Reading a nanobody interface with a bacterial rhodanese domain-containing protein

The target is a bacterial rhodanese domain-containing protein, or possibly one domain of it: MTYSGDIPVSDAWVRLRDNPKAVLVDCRTRAEWNFVGVPDITSLGKQTVFVEWVDYPNGARNPHFVDELRAAGLTDDDEVLFLCRSGQRSIGAAEAATAAGFQSAFNISDGFEGATDAEGHRGGAGWRAESLPWRQP

The starting binder is a nanobody (VHH): QVQLQESGGGLVQAGGSLRLSCAASGNTIGIDIMGWYRQAPGKEREFVAGIYGSRTLYADSVKGRFTISRDNAKNTVYLQMNSLKPEDTAVYYCAADQDPPYRYYWGQGTQVTVSS

Predicted complex (target, then binder):
């Protein structure tokens, strides 16, 4: 299988709350973390793991992605929930994790900010639109 | 599909000012973060300033001297550089991200030279 599946942000929150093995990985770039903000799961007693799927600033695939996941302490039996801006990059992240032996790798399909609307604006879907906790670092 | 074009570089004496512009053209839907980076000879490219919505960030070395602003209708970002120092000498590059698909774009760069 290519990865475990897509889940909405509300389901990701429930899994993070209820499953001690659930881990949130924000696989956006460090520029996005700094400019847009980051999810805040500290109310659940957890810390977000930050590993870039594409290398800043070139936009090329991070060749060390899986190694960095493992260096952050993730193991193959963790339930890993990948978050990016709009749910596109995090499909690739979930696929790479699955290919590397992670047994439960999910894509958070609406992302942190969601897709652009017809006028080119974000904010109609995603972590922030669902009013899940987030902070500006 | 997006092109970034910098302008406004040049030679200026220490203490002087320059204003850089960067215009984005092409398929500009989904461009979010825009900013400025610089690369001095023999150094790595480094962040200078960036803007997304009302959020602006500056490198410590330029804070208080440089101001970034953006005209969203024109997809243009500006860098006002005041109190320039010789160590500000570099090629200044405009950068922007876009999603979907996720991409980074870089301009060709504009030379800023600050003489002492």
């Amino acid at each position: 299988m290519t990865y475990s599946g897509d889940i909405p942000v509300s389901d990701a929150w429930v899994r993070l709350r209820d499953n001690p093995k659930a881990v949130l990985v924000d696989c956006r770039t460090r520029a996005e973390w700094n400019f847009v903000g980051v999810p805040d799961i500290t109310s659940l007693g957890k810390q977000t793991v930050f590993v870039e799927w594409v290398d800043y600033p070139n936009g090329a695939r991070n060749p060390h992605f899986v190694d960095e996941l493992r260096a952050a302490g993730l193991t193959d039996d963790d339930e890993v929930l990948f978050l990016c801006r709009s749910g596109q990059r995090s499909i690739g992240a979930a696929e790479a994790a699955t290919a590397a032996g992670f047994q439960s790798a999910f894509n958070i399909s609406d992302g942190f900010e969601g897709a652009t609307d017809a006028e080119g604006h974000r904010g109609g879907a995603g972590w922030r639109a669902e009013s899940l906790p987030w902070r500006q670092p | 599909q997006v092109q970034l074009q910098e302008s406004g570089g040049g030679l200026v004496q220490a203490g002087g000012s320059l204003r850089l512009s960067c215009a984005a053209s092409g398929n500009t839907i989904g461009i979010d973060i825009m900013g400025w980076y610089r690369q001095a000879p023999g150094k790595e490219r480094e962040f200078v300033a960036g803007i997304y919505g009302s959020r602006t960030l500056y490198a410590d070395s330029v804070k208080g001297r440089f101001t970034i602003s953006r005209d969203n209708a024109k997809n243009t970002v500006y860098l006002q550089m005041n109190s320039l120092k010789p160590e500000d000498t570099a090629v200044y590059y405009c950068a922007a991200d876009q999603d979907p698909p996720y991409r980074y774009y870089w301009g060709q760069g504009t030379q800023v030279t600050v003489s002492s």

The site spans helices and loops. The target's helices supply A31, E32, N34, F35, V36, Q88 and R89, while its loops add, among others, Y56, P57, R85, E113, R122 and the terminal Q136 and P137. It thus offers aromatic rings to pack against and charges to pair with. Numbering runs sequentially along each chain and follows no antibody scheme.

Every structure and outcome here is predicted by computation, and none is measured. Each candidate is made from the best design so far, the incumbent, and compared with it.

The first candidate carries R55V in CDR2, and my read of the prediction is that it probably makes no real difference to affinity. Binder R55 hydrogen-bonds to the backbone of target N34 and P137 and rests against F35 and Q136. Valine keeps only the F35 contact. This suggests that the polar contacts bring little net benefit from this position, perhaps because they compete with water and immobilize a long side chain.

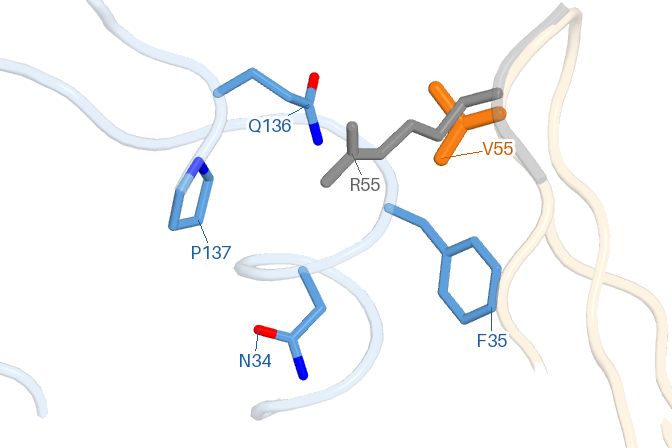
R55V beside target N34, F35, Q136 and P137, with the old side chain gray, the new one orange and target residues blue. Here and below, any dashes link polar atoms that lie close in one sampled model; the text goes by what most predictions agree on, which may be fewer bonds.

With Y102A installed in CDR3, the nanobody is expected to be a far inferior binder. The tyrosine lies against target T29, E32, V54 and R89, whereas alanine reaches only R89. Binder Y104 picks up contacts with target T29, V54 and G59, while binder Y52 stops packing against target E113. The rearrangement apparently cannot replace the surface that the ring covers.

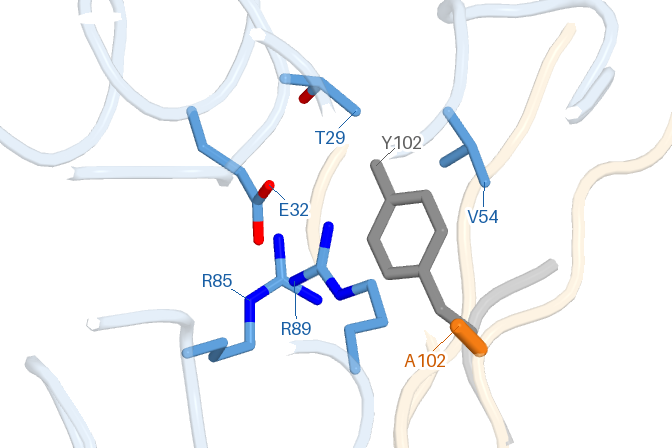
Y102A among target T29, E32, V54, R85 and R89.

Grafting G50E and L57W in CDR2 and Y102D in CDR3 onto the incumbent greatly loosens its predicted grip. Beforehand, binder G50 grazes target F35, binder L57 rests on N34 and F35, and binder Y102 covers the patch just described. The candidate cannot be placed reliably, so there are no new contacts to read. Putting an acid near target E32 is a plausible cost, but any of the mutations could contribute.

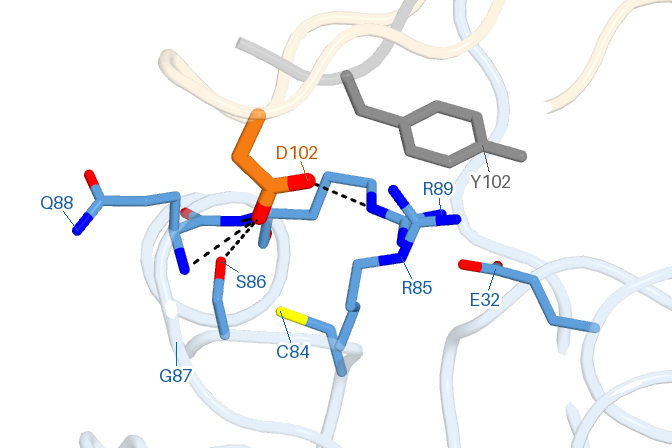
Y102D with target E32 and the stretch from C84 to R89.

As far as binding the target goes, the combination of I51M and R55M in CDR2 with Y104V in CDR3 is predicted to be beneficial, and it becomes the incumbent. Binder position 51 only brushes target F35, before and after. M55 keeps the F35 contact but gives up the arginine's hydrogen bonds. V104 stays against target Y56 and touches G59 in place of P57. Elsewhere, the backbone of binder G30 gains a hydrogen bond to target R122. Since the mutations arrive together, none can claim the gain alone.

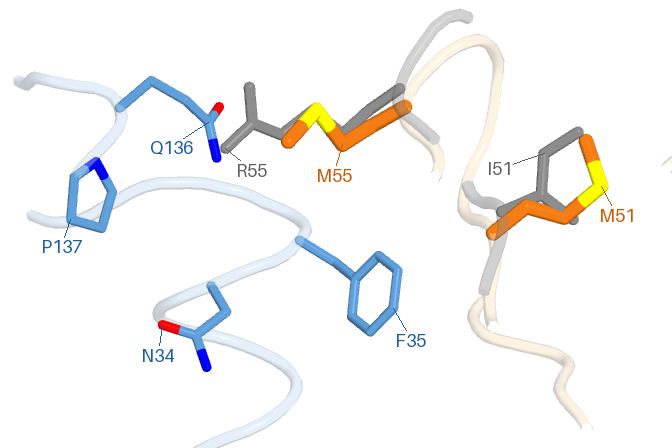
R55M and I51M near target N34, F35, Q136 and P137.

Here is the call for V104P: predicted binding is sharply down. The valine sits against target Y56 and G59, and with proline no dependable bound arrangement emerges. Proline restricts the backbone and lacks an amide hydrogen, so it may distort the CDR3 loop.

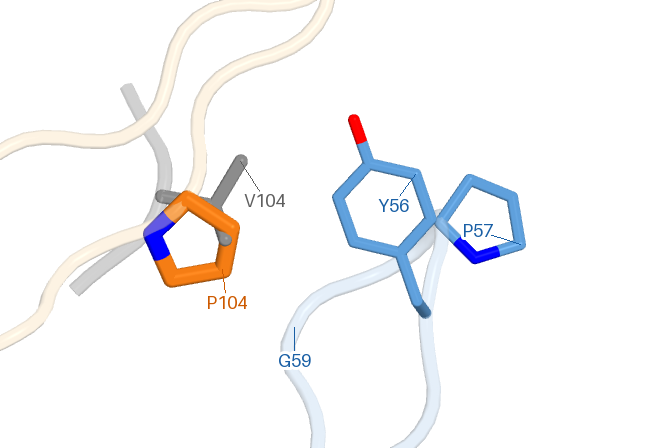
V104P beside target Y56, P57 and G59.

My read on Y52W, D97M and D99E together is a large loss in predicted affinity. In the incumbent, Y52 of CDR2 lies against target F35 and V36 and hydrogen-bonds to E113. In CDR3, D97 forms a salt bridge with target R85, and D99 pairs with target R122 and hydrogen-bonds to S86. The candidate has no trustworthy placement. Enlarging the ring, removing one charge and moving another outward could each upset this polar network.

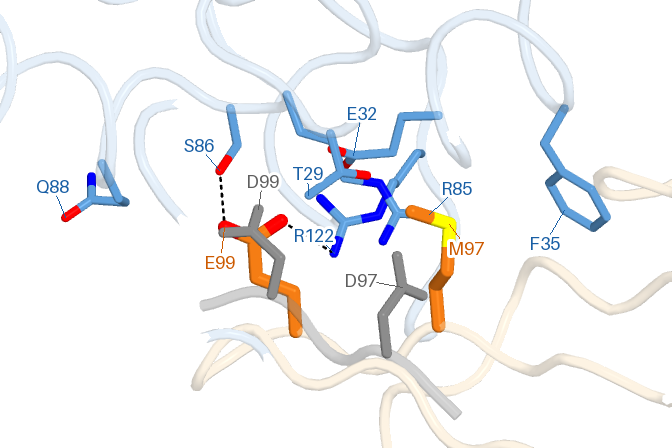
D99E and D97M with target T29, E32, F35, R85, S86, Q88 and R122.

With V104F installed, the design is modelled as a much poorer binder. Phenylalanine keeps the contact with target Y56 and trades G59 for P57, while binder framework residue W106 loses its hydrogen bond to the P57 backbone. The ring may disturb its neighbor's fit. Yet the starting tyrosine touches the same residues with that bond intact, so bulk alone does not explain the drop.

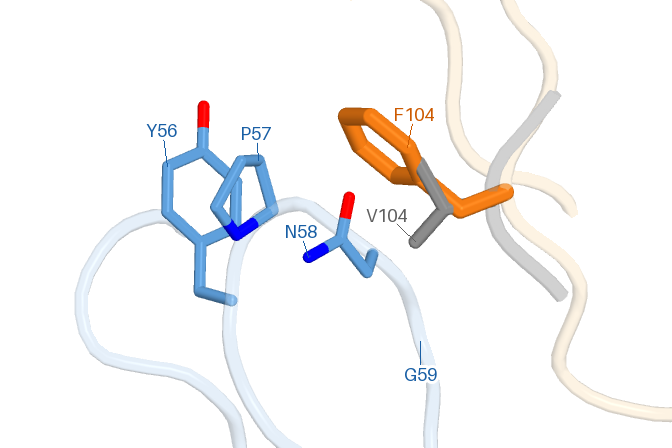
V104F against target Y56, P57, N58 and G59.

Putting Y102Q into the incumbent severely weakens its computed hold on the target. In this background the tyrosine contacts target T29, V54 and R89, and the glutamine version cannot be positioned with confidence. Taken with the alanine result, this suggests that the position needs a broad ring, for which a flexible polar chain is no substitute.

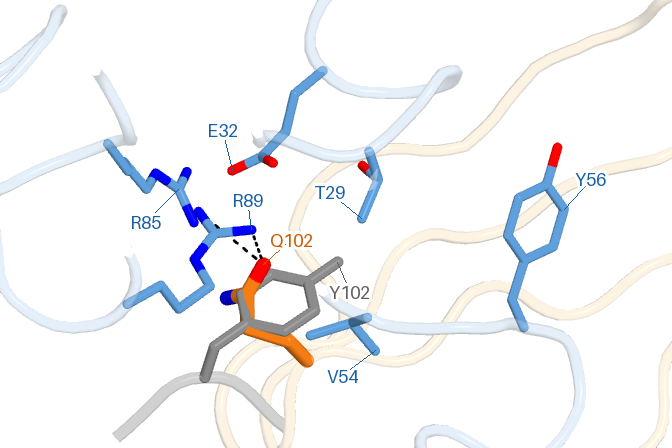
Y102Q among target T29, E32, V54, Y56, R85 and R89.

For binding, the set I33V, G50N and D97A is predicted to be strongly detrimental. Binder I33, in CDR1, nestles against target A31, E32 and F35, and binder G50 skims F35. Binder D97 pairs with target R85 but also sits near the like-charged E32. No reliable complex results. Any relief of that repulsion seems to be outweighed, whether by the missing salt bridge, the shorter side chain at 33 or the added one at 50.

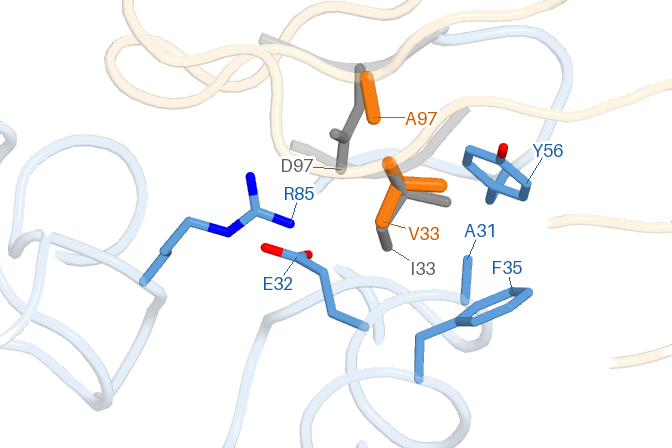
I33V and D97A laid onto the earlier design's pose, with target A31, E32, F35, Y56 and R85.

The call for M55F is that modelled binding is down. Methionine touches target F35, and phenylalanine touches both F35 and Q136, but binder Y52 no longer packs against target E113. A rigid ring may fit less easily here than a flexible chain. Notice that a mutated residue can gain a contact while the design as a whole loses ground.

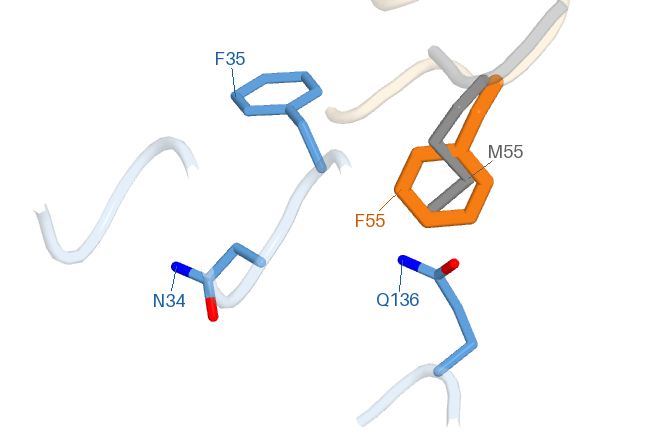
M55F beside target N34, F35 and Q136.

I read G30Y, L57W and V104W, one in each CDR, as a steep fall in expected affinity. In the incumbent, the G30 backbone bonds to target R122, L57 meets target N34 and F35, and V104 meets target Y56 and G59. The candidate finds no convincing position on the target. Crowding by the large aromatic side chains is a reasonable guess, though we cannot say which matters most.

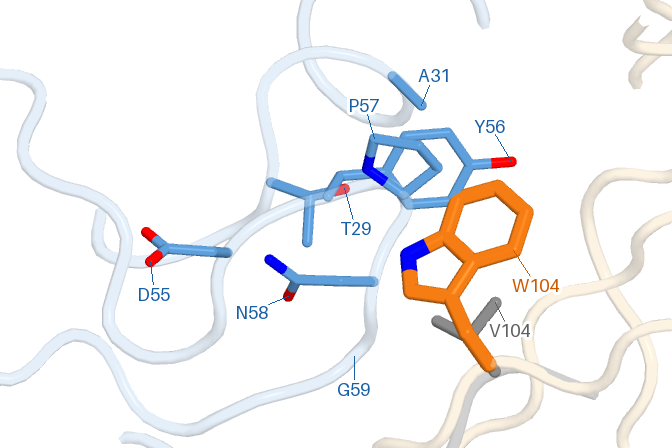
V104W laid onto the earlier design's pose, with target T29, A31 and D55 through G59.

With Y52D in place, the nanobody is predicted to be a far weaker binder. Aspartate gains a salt bridge to target R85, but gives up the tyrosine's packing against F35, V36 and E113 and its hydrogen bond to E113. Binder Y37 also loses contact with target P57. A new charge pair evidently does not repay the loss of a ring that serves both nonpolar and polar neighbors.

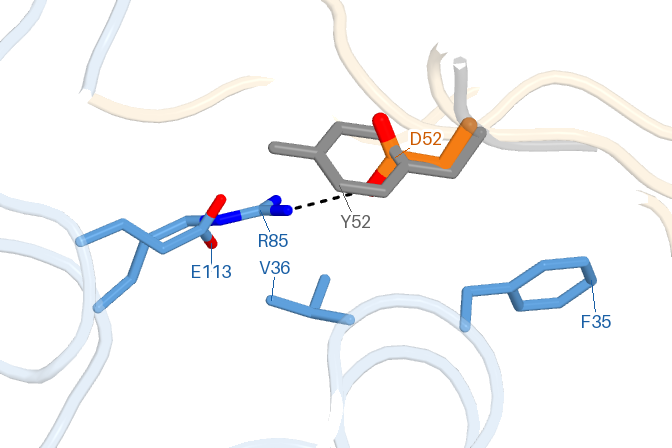
Y52D with target F35, V36, R85 and E113.

Grafting L57R onto the incumbent improves its predicted grip, and this candidate takes over. Arginine preserves the leucine's packing against target N34 and F35 and adds hydrogen bonds to the backbone of N34 and P137. Its hydrocarbon stem probably does the leucine's job while its tip reaches backbone oxygens. The starting R55 bonds to the same target residues yet is replaceable, so the worth of such bonds seems to depend on where they come from.

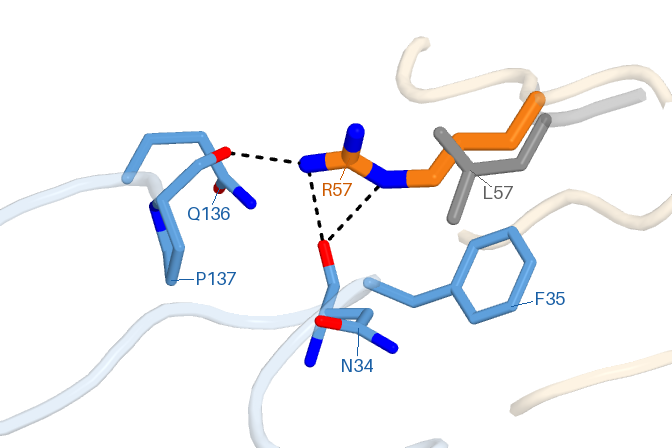
L57R beside target N34, F35, Q136 and P137.

As far as predicted binding goes, G50D is highly detrimental. Glycine scarcely reaches target F35, whereas aspartate presses against it. Binder F47 then loses its own contact with F35, binder I33 loses target E32, and binder Y37 loses its hydrogen bond to target Y56, although binder D97 now touches Y56. The likely lesson is that a charged side chain beside this nonpolar ring unsettles the surrounding fit.

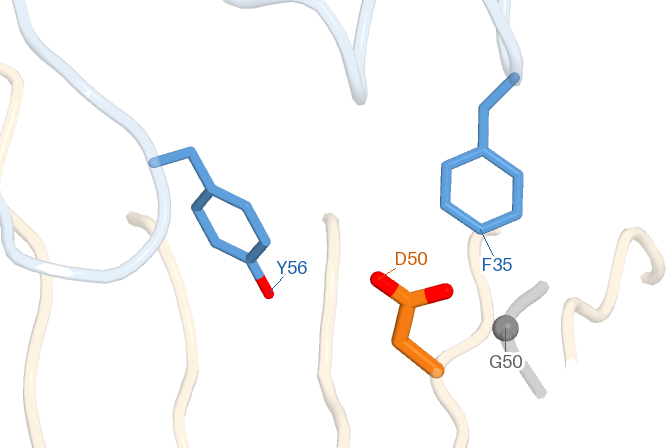
G50D with target F35 and Y56.

Here is the call for V104L: computed binding is far down. Valine fits against target Y56 and G59, but the leucine candidate yields no credible complex, so contacts cannot explain the result. Leucine is longer and branches farther from the backbone, and even that modest change of shape may matter here.

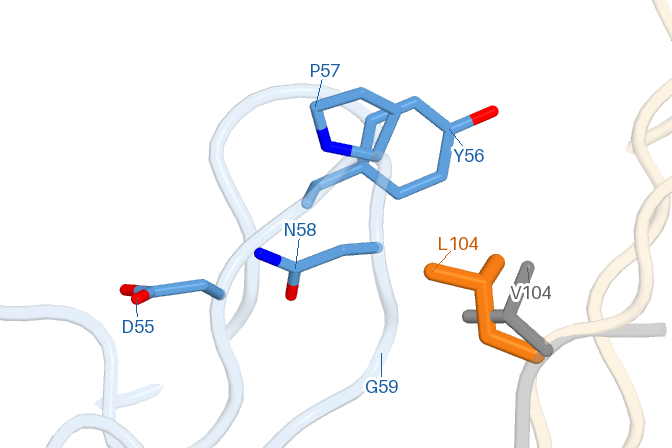
V104L beside target D55, Y56, P57, N58 and G59.

The best design overall carries I51M, R55M, L57R and Y104V. Its interface is modelled with confidence, and it is predicted to bind better than the start: QVQLQESGGGLVQAGGSLRLSCAASGNTIGIDIMGWYRQAPGKEREFVAGMYGSMTRYADSVKGRFTISRDNAKNTVYLQMNSLKPEDTAVYYCAADQDPPYRVYWGQGTQVTVSS

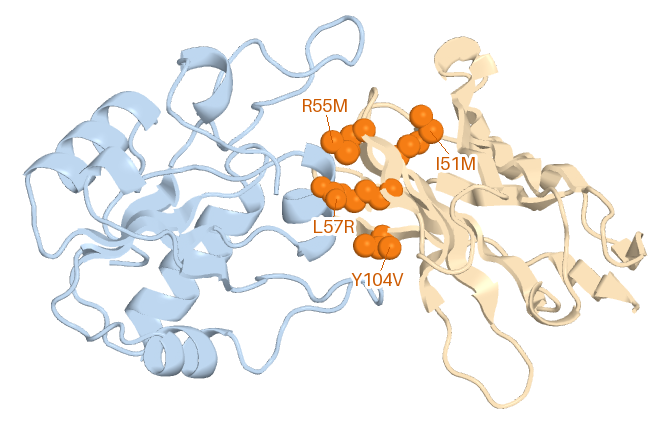
The whole final complex, with the target pale blue, the binder pale orange and side chains that differ from the start as orange spheres.

What, then, does this target want? The predictions favor surrounding target F35 with nonpolar surface from binder I33, F47, Y52 and M55, while glycine at 50 leaves room. They favor tyrosine at 52 and arginine at 57, each combining packing with hydrogen bonding. Binder position 55 is more forgiving, though phenylalanine is disfavored. Opposite target R85 and R122, the best model keeps the binder's acidic D32, D97 and D99, whose individual contributions remain untested.

In CDR3, the predictions favor tyrosine at 102 and compact valine at 104, with framework Y37 and W106 holding target Y56 and P57. They argue against alanine or glutamine at 102, aspartate at 50 or 52, and proline, leucine or phenylalanine in place of V104. Above all, they disfavor gaining a new contact at the expense of the packing already around it.